The target was a putative adenylate kinase from Methanosarcina mazei: MLIGLTGTPGTGKTSVSKLLEKRRGWKVVYLNDLIKEEHLYSEVDEERDSVIADMELIRERLSGILEEEKGQHAEKAKVNGEEKENITIIESHLAHYITDIVIVLRAYPPELKKRLEKRGYSEEKINENAEAESIDLILAEAFEWCKKVFEVNTTGRTAEETLGDVEKIIDYILAGKENELQEYIPGSLDWIDSVP

The starting binder was an antibody Fv: VH: EVQLVQSGAEVKKPGASVKVSCKASGYTFTSYYIHWVRQAPGQGLEWIGWINAGNGNTKYSQKFKGRATLTADTSTSTAYLELSSLRSEDTAVYYCARGRYYRPLDYWGQGTLVTVSS VL: DIVMTQSPDSLAVSLGERATINCKSSQSVLYSDENKNYLAWYQQKPGQPPKLLIYWASTRESGVPDRFSGSGSGTDFTLTISSLQAEDVAVYYCQQYYSTPTFGQGTKVEIK

The site spanned the target's helical residues from Lys125 to Trp145, the adjoining Cys146 and Lys147, the stretch from His93 to Asp100, and a patch around Met55 and Arg59. Binder residues are labelled heavy or light and numbered sequentially along each chain, not by an antibody scheme. All structures and binding effects here came from computation, not measurement.

## Heavy Thr58→Met / light Trp56→Tyr

The starting antibody had no reliable placement on the target, so neither heavy Thr58 in CDR-H2 nor light Trp56 in CDR-L2 had assignable contacts. In summary, the pair was predicted to be a neutral change.

The mutant was just as poorly placed, and the starting design remained the incumbent, the best design so far.

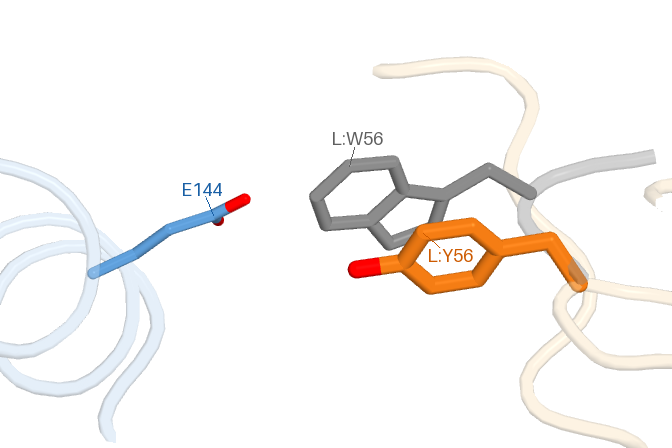
Light Trp56→Tyr is shown with target Glu144, with the old side chain gray, the new one orange and the target blue. Here and below, any dashes link polar atoms that lie close in one sampled model; the text goes by what most predictions agree on, which may be fewer bonds.

## Heavy Asn57→Tyr / light Glu34→His

These mutations added an aromatic ring to CDR-H2 and removed a negative charge from CDR-L1, at positions with no established partners. Put simply, the binder was expected to stick as poorly as before.

No dependable binding mode emerged, and both mutations were dropped.

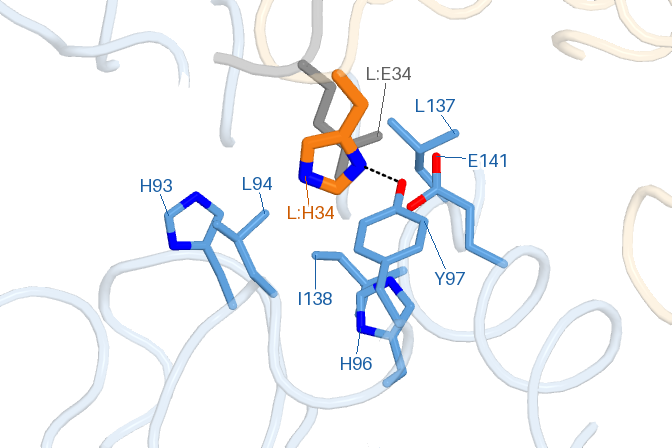
Light Glu34→His is shown with target residues including His93, Leu94, Tyr97 and Glu141.

## Heavy Asn57→Arg / heavy Arg100→Ser / light Glu34→His

Here CDR-H2 gained an arginine, CDR-H3 lost one, and the CDR-L1 histidine returned. The old residues again had no known contacts. For the modelled complex, this variant was affinity-neutral.

Its placement remained uncertain, and the starting design stayed.

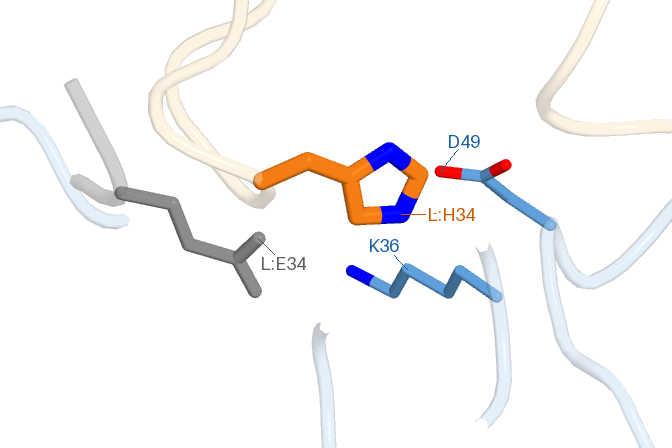
Light Glu34→His is shown with target Lys36 and Asp49, the old binder overlaid on the new pose.

## Heavy Ser31→Asp / heavy Tyr33→Ser

Two CDR-H1 residues without defined contacts changed, one becoming acidic and the other much smaller. The predicted effect on affinity was strongly beneficial.

The antibody now adopted a definite pose. Heavy Asp31 formed a salt bridge with target Lys147, while heavy Ser33 lay against target Glu144 and hydrogen-bonded to it. Removing the bulky ring may have made room for that glutamate, although neither mutation was tested alone. Both passed into the new incumbent.

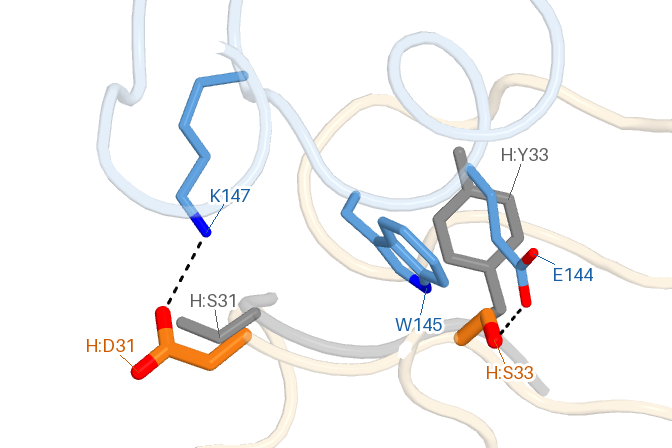
Heavy Tyr33→Ser and Ser31→Asp are shown with target Glu144, Trp145 and Lys147, the old binder overlaid on the new pose.

## Heavy Ser33→Lys / heavy Gly54→Gln / heavy Arg100→Pro / light Tyr98→Phe

Heavy Ser33 had held target Glu144, heavy Gly54 in CDR-H2 had no regular partner, and heavy Arg100 sat near the similarly charged target Arg59. In CDR-L3, light Tyr98 rested against target Ile135 and Leu137. With these mutations introduced, predicted affinity fell sharply.

The pose became unreliable, and the mutant was discarded. Lysine may have been too long for the serine's niche, or proline may have distorted CDR-H3, but the causes could not be separated.

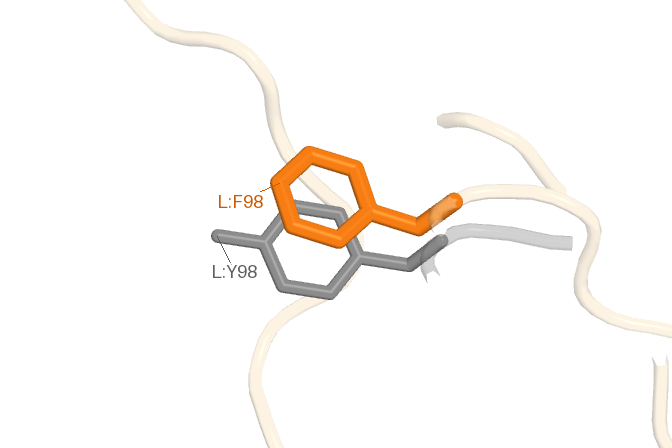
Light Tyr98→Phe is shown with the old binder overlaid on the new pose and no target residue within drawing range.

## Heavy Trp50→His / heavy Lys59→Tyr / heavy Tyr101→Ile / light Tyr38→Arg

In CDR-H2, heavy Trp50 had covered target Phe143 and Glu144, while heavy Lys59 grazed target Ala140. Heavy Tyr101 in CDR-H3 met target Met55, Tyr97 and Trp145. Light Tyr38 in CDR-L1 touched target Leu137 and hydrogen-bonded to target Glu141. Once the binder was altered, its predicted grip loosened greatly.

No trustworthy pose survived, plausibly because three aromatic contact residues were replaced together. The incumbent stood.

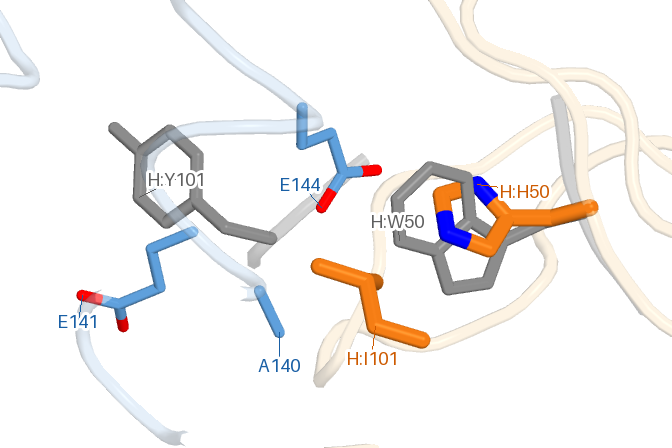
Heavy Tyr101→Ile and Trp50→His are shown with target Ala140, Glu141 and Glu144, the old binder overlaid on the new pose.

## Heavy Arg100→Ser / light Asp33→Ser / light Glu34→His / light Pro101→Arg

Heavy Arg100 still faced target Arg59. In CDR-L1, light Asp33 had a salt bridge to target Lys125, and light Glu34 contacted target His93 and Leu94, hydrogen-bonding to the former. Light Pro101 in CDR-L3 had no lasting contact. In summary, this set was a large predicted improvement.

Heavy Ser100 only brushed target Trp145, but the like-charge pairing was gone. Light Arg101 formed a salt bridge with target Glu144. Light Ser33 traded the old salt bridge for hydrogen bonds to target Asn129 and, through its own backbone, target His93. Light His34 nestled against target His93, Leu94 and Tyr97, hydrogen-bonding to Tyr97 and the His93 backbone.

Better charge matching probably contributed, though no single mutation could be credited. Heavy Ser100 and light His34 had not rescued the third mutant, suggesting that context mattered. All four were carried forward.

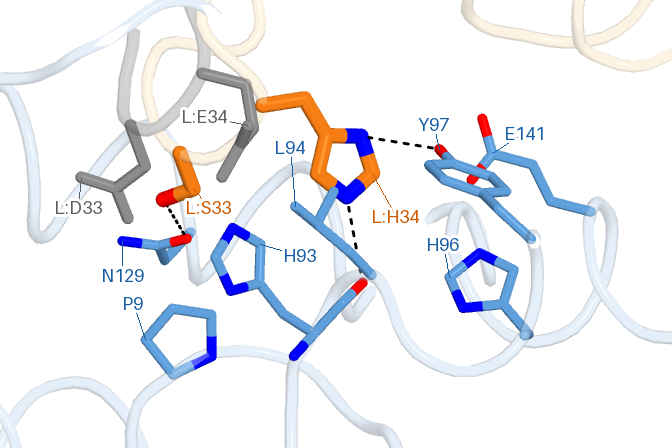
Light Glu34→His and Asp33→Ser are shown with target residues including His93, Leu94, Tyr97 and Asn129.

## Heavy Gly99→Leu / heavy Tyr102→Trp

Within CDR-H3, heavy Gly99 had skimmed target Trp145, while heavy Tyr102 leaned on target Met55 and hydrogen-bonded to target Arg59. Put simply, the mutant was predicted to stick much less tightly.

Heavy Leu99 reached target Glu144 and Trp145, and heavy Trp102 met target Met55 and Trp145. However, the Arg59 bond vanished, as did contacts from heavy Tyr101 to target Tyr97 and from CDR-L1 to target Glu128. The added bulk may have shifted the wider interface. Neither mutation was kept.

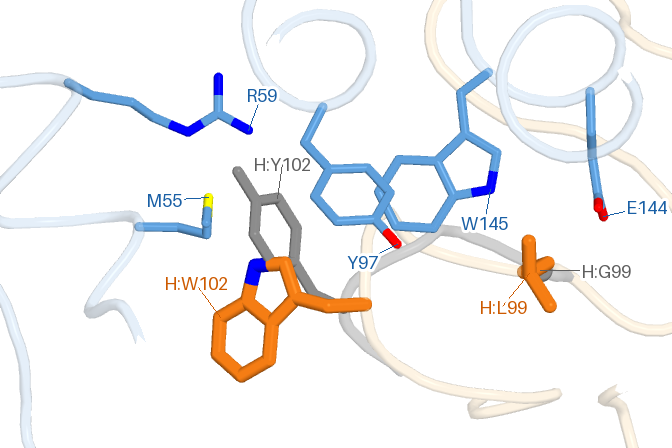
Heavy Tyr102→Trp and Gly99→Leu are shown with target Met55, Arg59, Tyr97, Glu144 and Trp145.

## Heavy Asn57→Tyr / heavy Gly99→His / heavy Ser100→Gly

Heavy Asn57 had touched target Phe143 and hydrogen-bonded to its backbone. The other two residues only just reached target Trp145. For the modelled complex, this variant was affinity-reducing.

Heavy Tyr57 contacted target Phe143 and Val149 without that hydrogen bond, and heavy Gly100 stayed marginal. Heavy His99 pressed against target Glu144, while heavy Ser33 exchanged its earlier hold on that residue for a bond to its backbone. Disturbing this polar network probably cost more than the new packing repaid. The incumbent was retained.

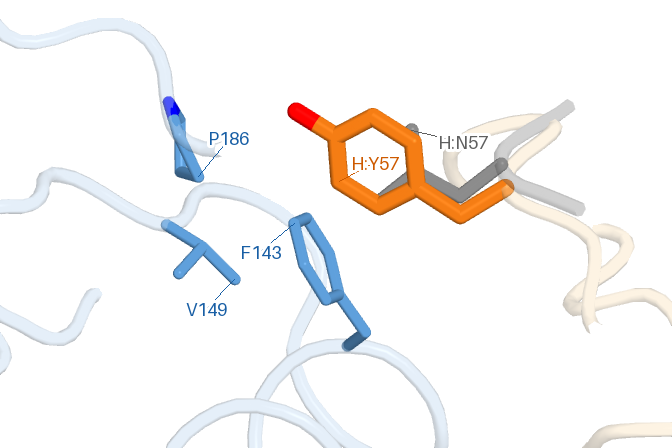
Heavy Asn57→Tyr is shown with target Phe143, Val149 and Pro186.

## Heavy Arg103→Thr

This CDR-H3 arginine had made no persistent contact with the target. The computed effect on affinity was severely detrimental.

The mutant lost its defined pose and was set aside. Direct contacts did not explain this, though an influence on loop shape or overall charge was possible.

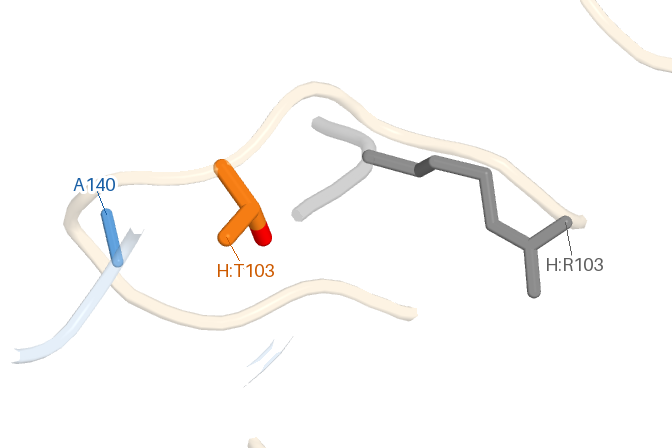
Heavy Arg103→Thr is shown with target Ala140, the old binder overlaid on the new pose.

## Heavy Gly54→Asp / heavy Gly99→His / heavy Tyr101→Arg

Heavy Gly54 had lacked a partner, heavy Gly99 grazed target Trp145, and heavy Tyr101 lay against target Met55, Tyr97 and Trp145. With these mutations introduced, predicted affinity rose.

Heavy Arg101 kept contact with target Tyr97 and Trp145, formed a salt bridge with target Asp100, and hydrogen-bonded to the target backbone at His96, Tyr97, Thr99 and Trp145. Arginine plausibly suited this spot because it can lie along aromatic rings while donating hydrogen bonds to carbonyls. Heavy His99 rested on target Trp145 and bonded to it through its own backbone. Heavy Asp54 touched target Lys147, which lost its salt bridge to heavy Asp31.

Heavy His99 had also appeared in a losing mutant, so its own contribution was unclear. All three mutations entered the incumbent.

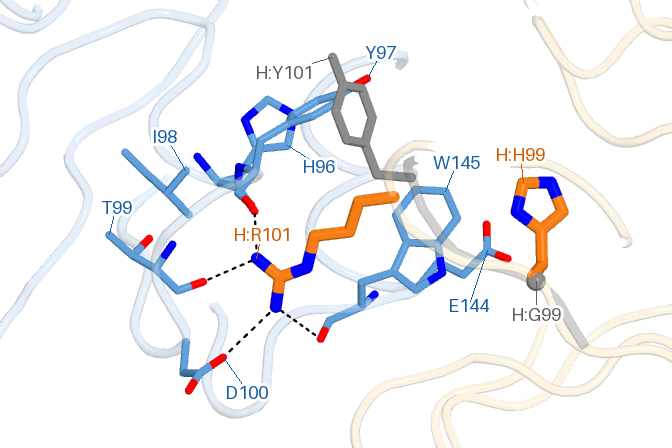
Heavy Tyr101→Arg and Gly99→His are shown with target His96 through Asp100, Glu144 and Trp145.

## Heavy Trp50→Tyr

The tryptophan had spanned target Phe143 and Glu144. With the binder so altered, its expected grip stayed about as it was.

Heavy Tyr50 retained only the Glu144 contact. Elsewhere, heavy Asp31 and Asp54 gained salt bridges to target Lys147, and heavy Arg101 lost its bond to the target Tyr97 backbone. Gains and losses may have cancelled, and the incumbent kept its tryptophan.

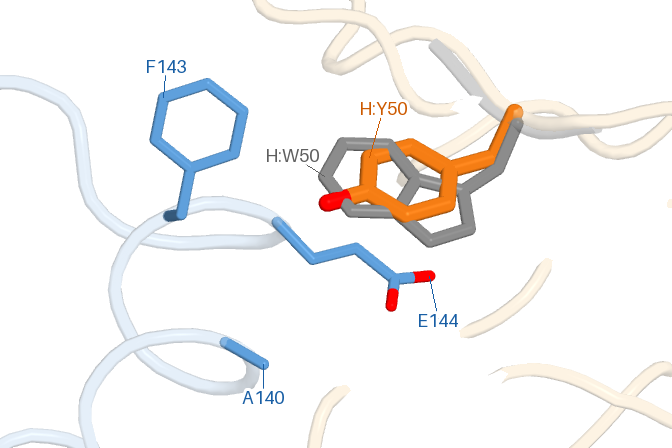
Heavy Trp50→Tyr is shown with target Ala140, Phe143 and Glu144.

## Heavy Ser100→Leu

The serine had made only glancing contact with target Trp145. In summary, this mutation was a slight predicted setback.

Leucine gained no further purchase. Despite some new contacts elsewhere, hydrogen bonds were lost from heavy Ser33 and His99 to target Trp145, and from heavy Arg101 to the target Tyr97 backbone. The larger side chain perhaps nudged its neighbours, and it was not kept.

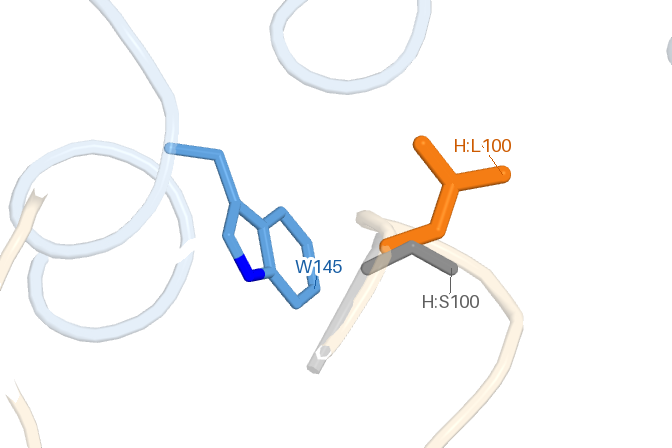
Heavy Ser100→Leu is shown with target Trp145.

## Heavy Asp54→Gly / heavy Ser100→Gly / heavy Arg103→Thr

Heavy Asp54 had contacted target Lys147, heavy Ser100 brushed target Trp145, and heavy Arg103 had no stable partner. Put simply, this mutant was predicted to stick about as tightly as before.

Heavy Gly54 gave up the lysine contact, while the other two positions remained peripheral. CDR-L1 gained contacts with target Pro9 and Ser50. Heavy Thr103, so damaging earlier, was tolerated here, possibly because the remodelled CDR-H3 was better anchored or the accompanying glycines compensated. The incumbent was unchanged.

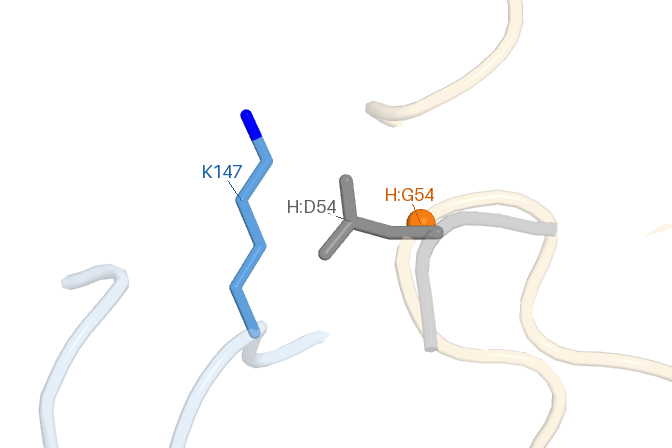
Heavy Asp54→Gly is shown with target Lys147.

## What the predictions favored

The best design was the eleventh mutant, predicted to bind far better than the start. It carried heavy Ser31→Asp / Tyr33→Ser / Gly54→Asp / Gly99→His / Arg100→Ser / Tyr101→Arg and light Asp33→Ser / Glu34→His / Pro101→Arg.

Its sequence was: VH: EVQLVQSGAEVKKPGASVKVSCKASGYTFTDYSIHWVRQAPGQGLEWIGWINADNGNTKYSQKFKGRATLTADTSTSTAYLELSSLRSEDTAVYYCARHSRYRPLDYWGQGTLVTVSS VL: DIVMTQSPDSLAVSLGERATINCKSSQSVLYSSHNKNYLAWYQQKPGQPPKLLIYWASTRESGVPDRFSGSGSGTDFTLTISSLQAEDVAVYYCQQYYSTRTFGQGTKVEIK

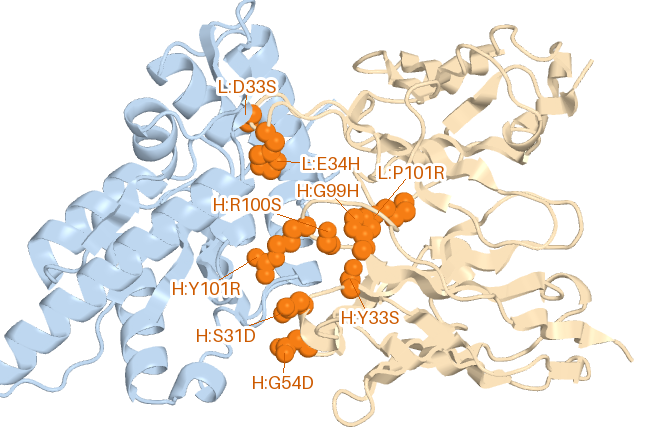
The final complex is shown with the target pale blue, the binder pale orange and the side chains that differ from the start as orange spheres.

The predictions favored surrounding target Glu144 with polar partners: a small serine at heavy 33, hydrogen bonds from heavy His35 and Asn52, and a positive charge at light 101. Beside them, heavy 50 accepted tryptophan or tyrosine, and heavy Asn55 and Asn57 bonded to the target backbone. In CDR-H3, the preferred arrangement had heavy Arg101 reaching target Asp100 and nearby carbonyls, heavy His99 against target Trp145, and heavy Tyr102 bonding to target Arg59. Light Tyr31, Tyr38 and Tyr98 covered the hydrophobic patch around target Leu137, while the polar light Ser33 and His34 engaged the target's His93 region.

The predictions argued against a positive charge near target Arg59, bulk at heavy 33 or 100, replacing several aromatic contacts at once, and trading hydrogen bonds for larger rings at heavy 57 or 102. Most of these preferences were inferred from grouped mutations. Even a residue with no direct contact, such as heavy Arg103, could not be assumed free to change.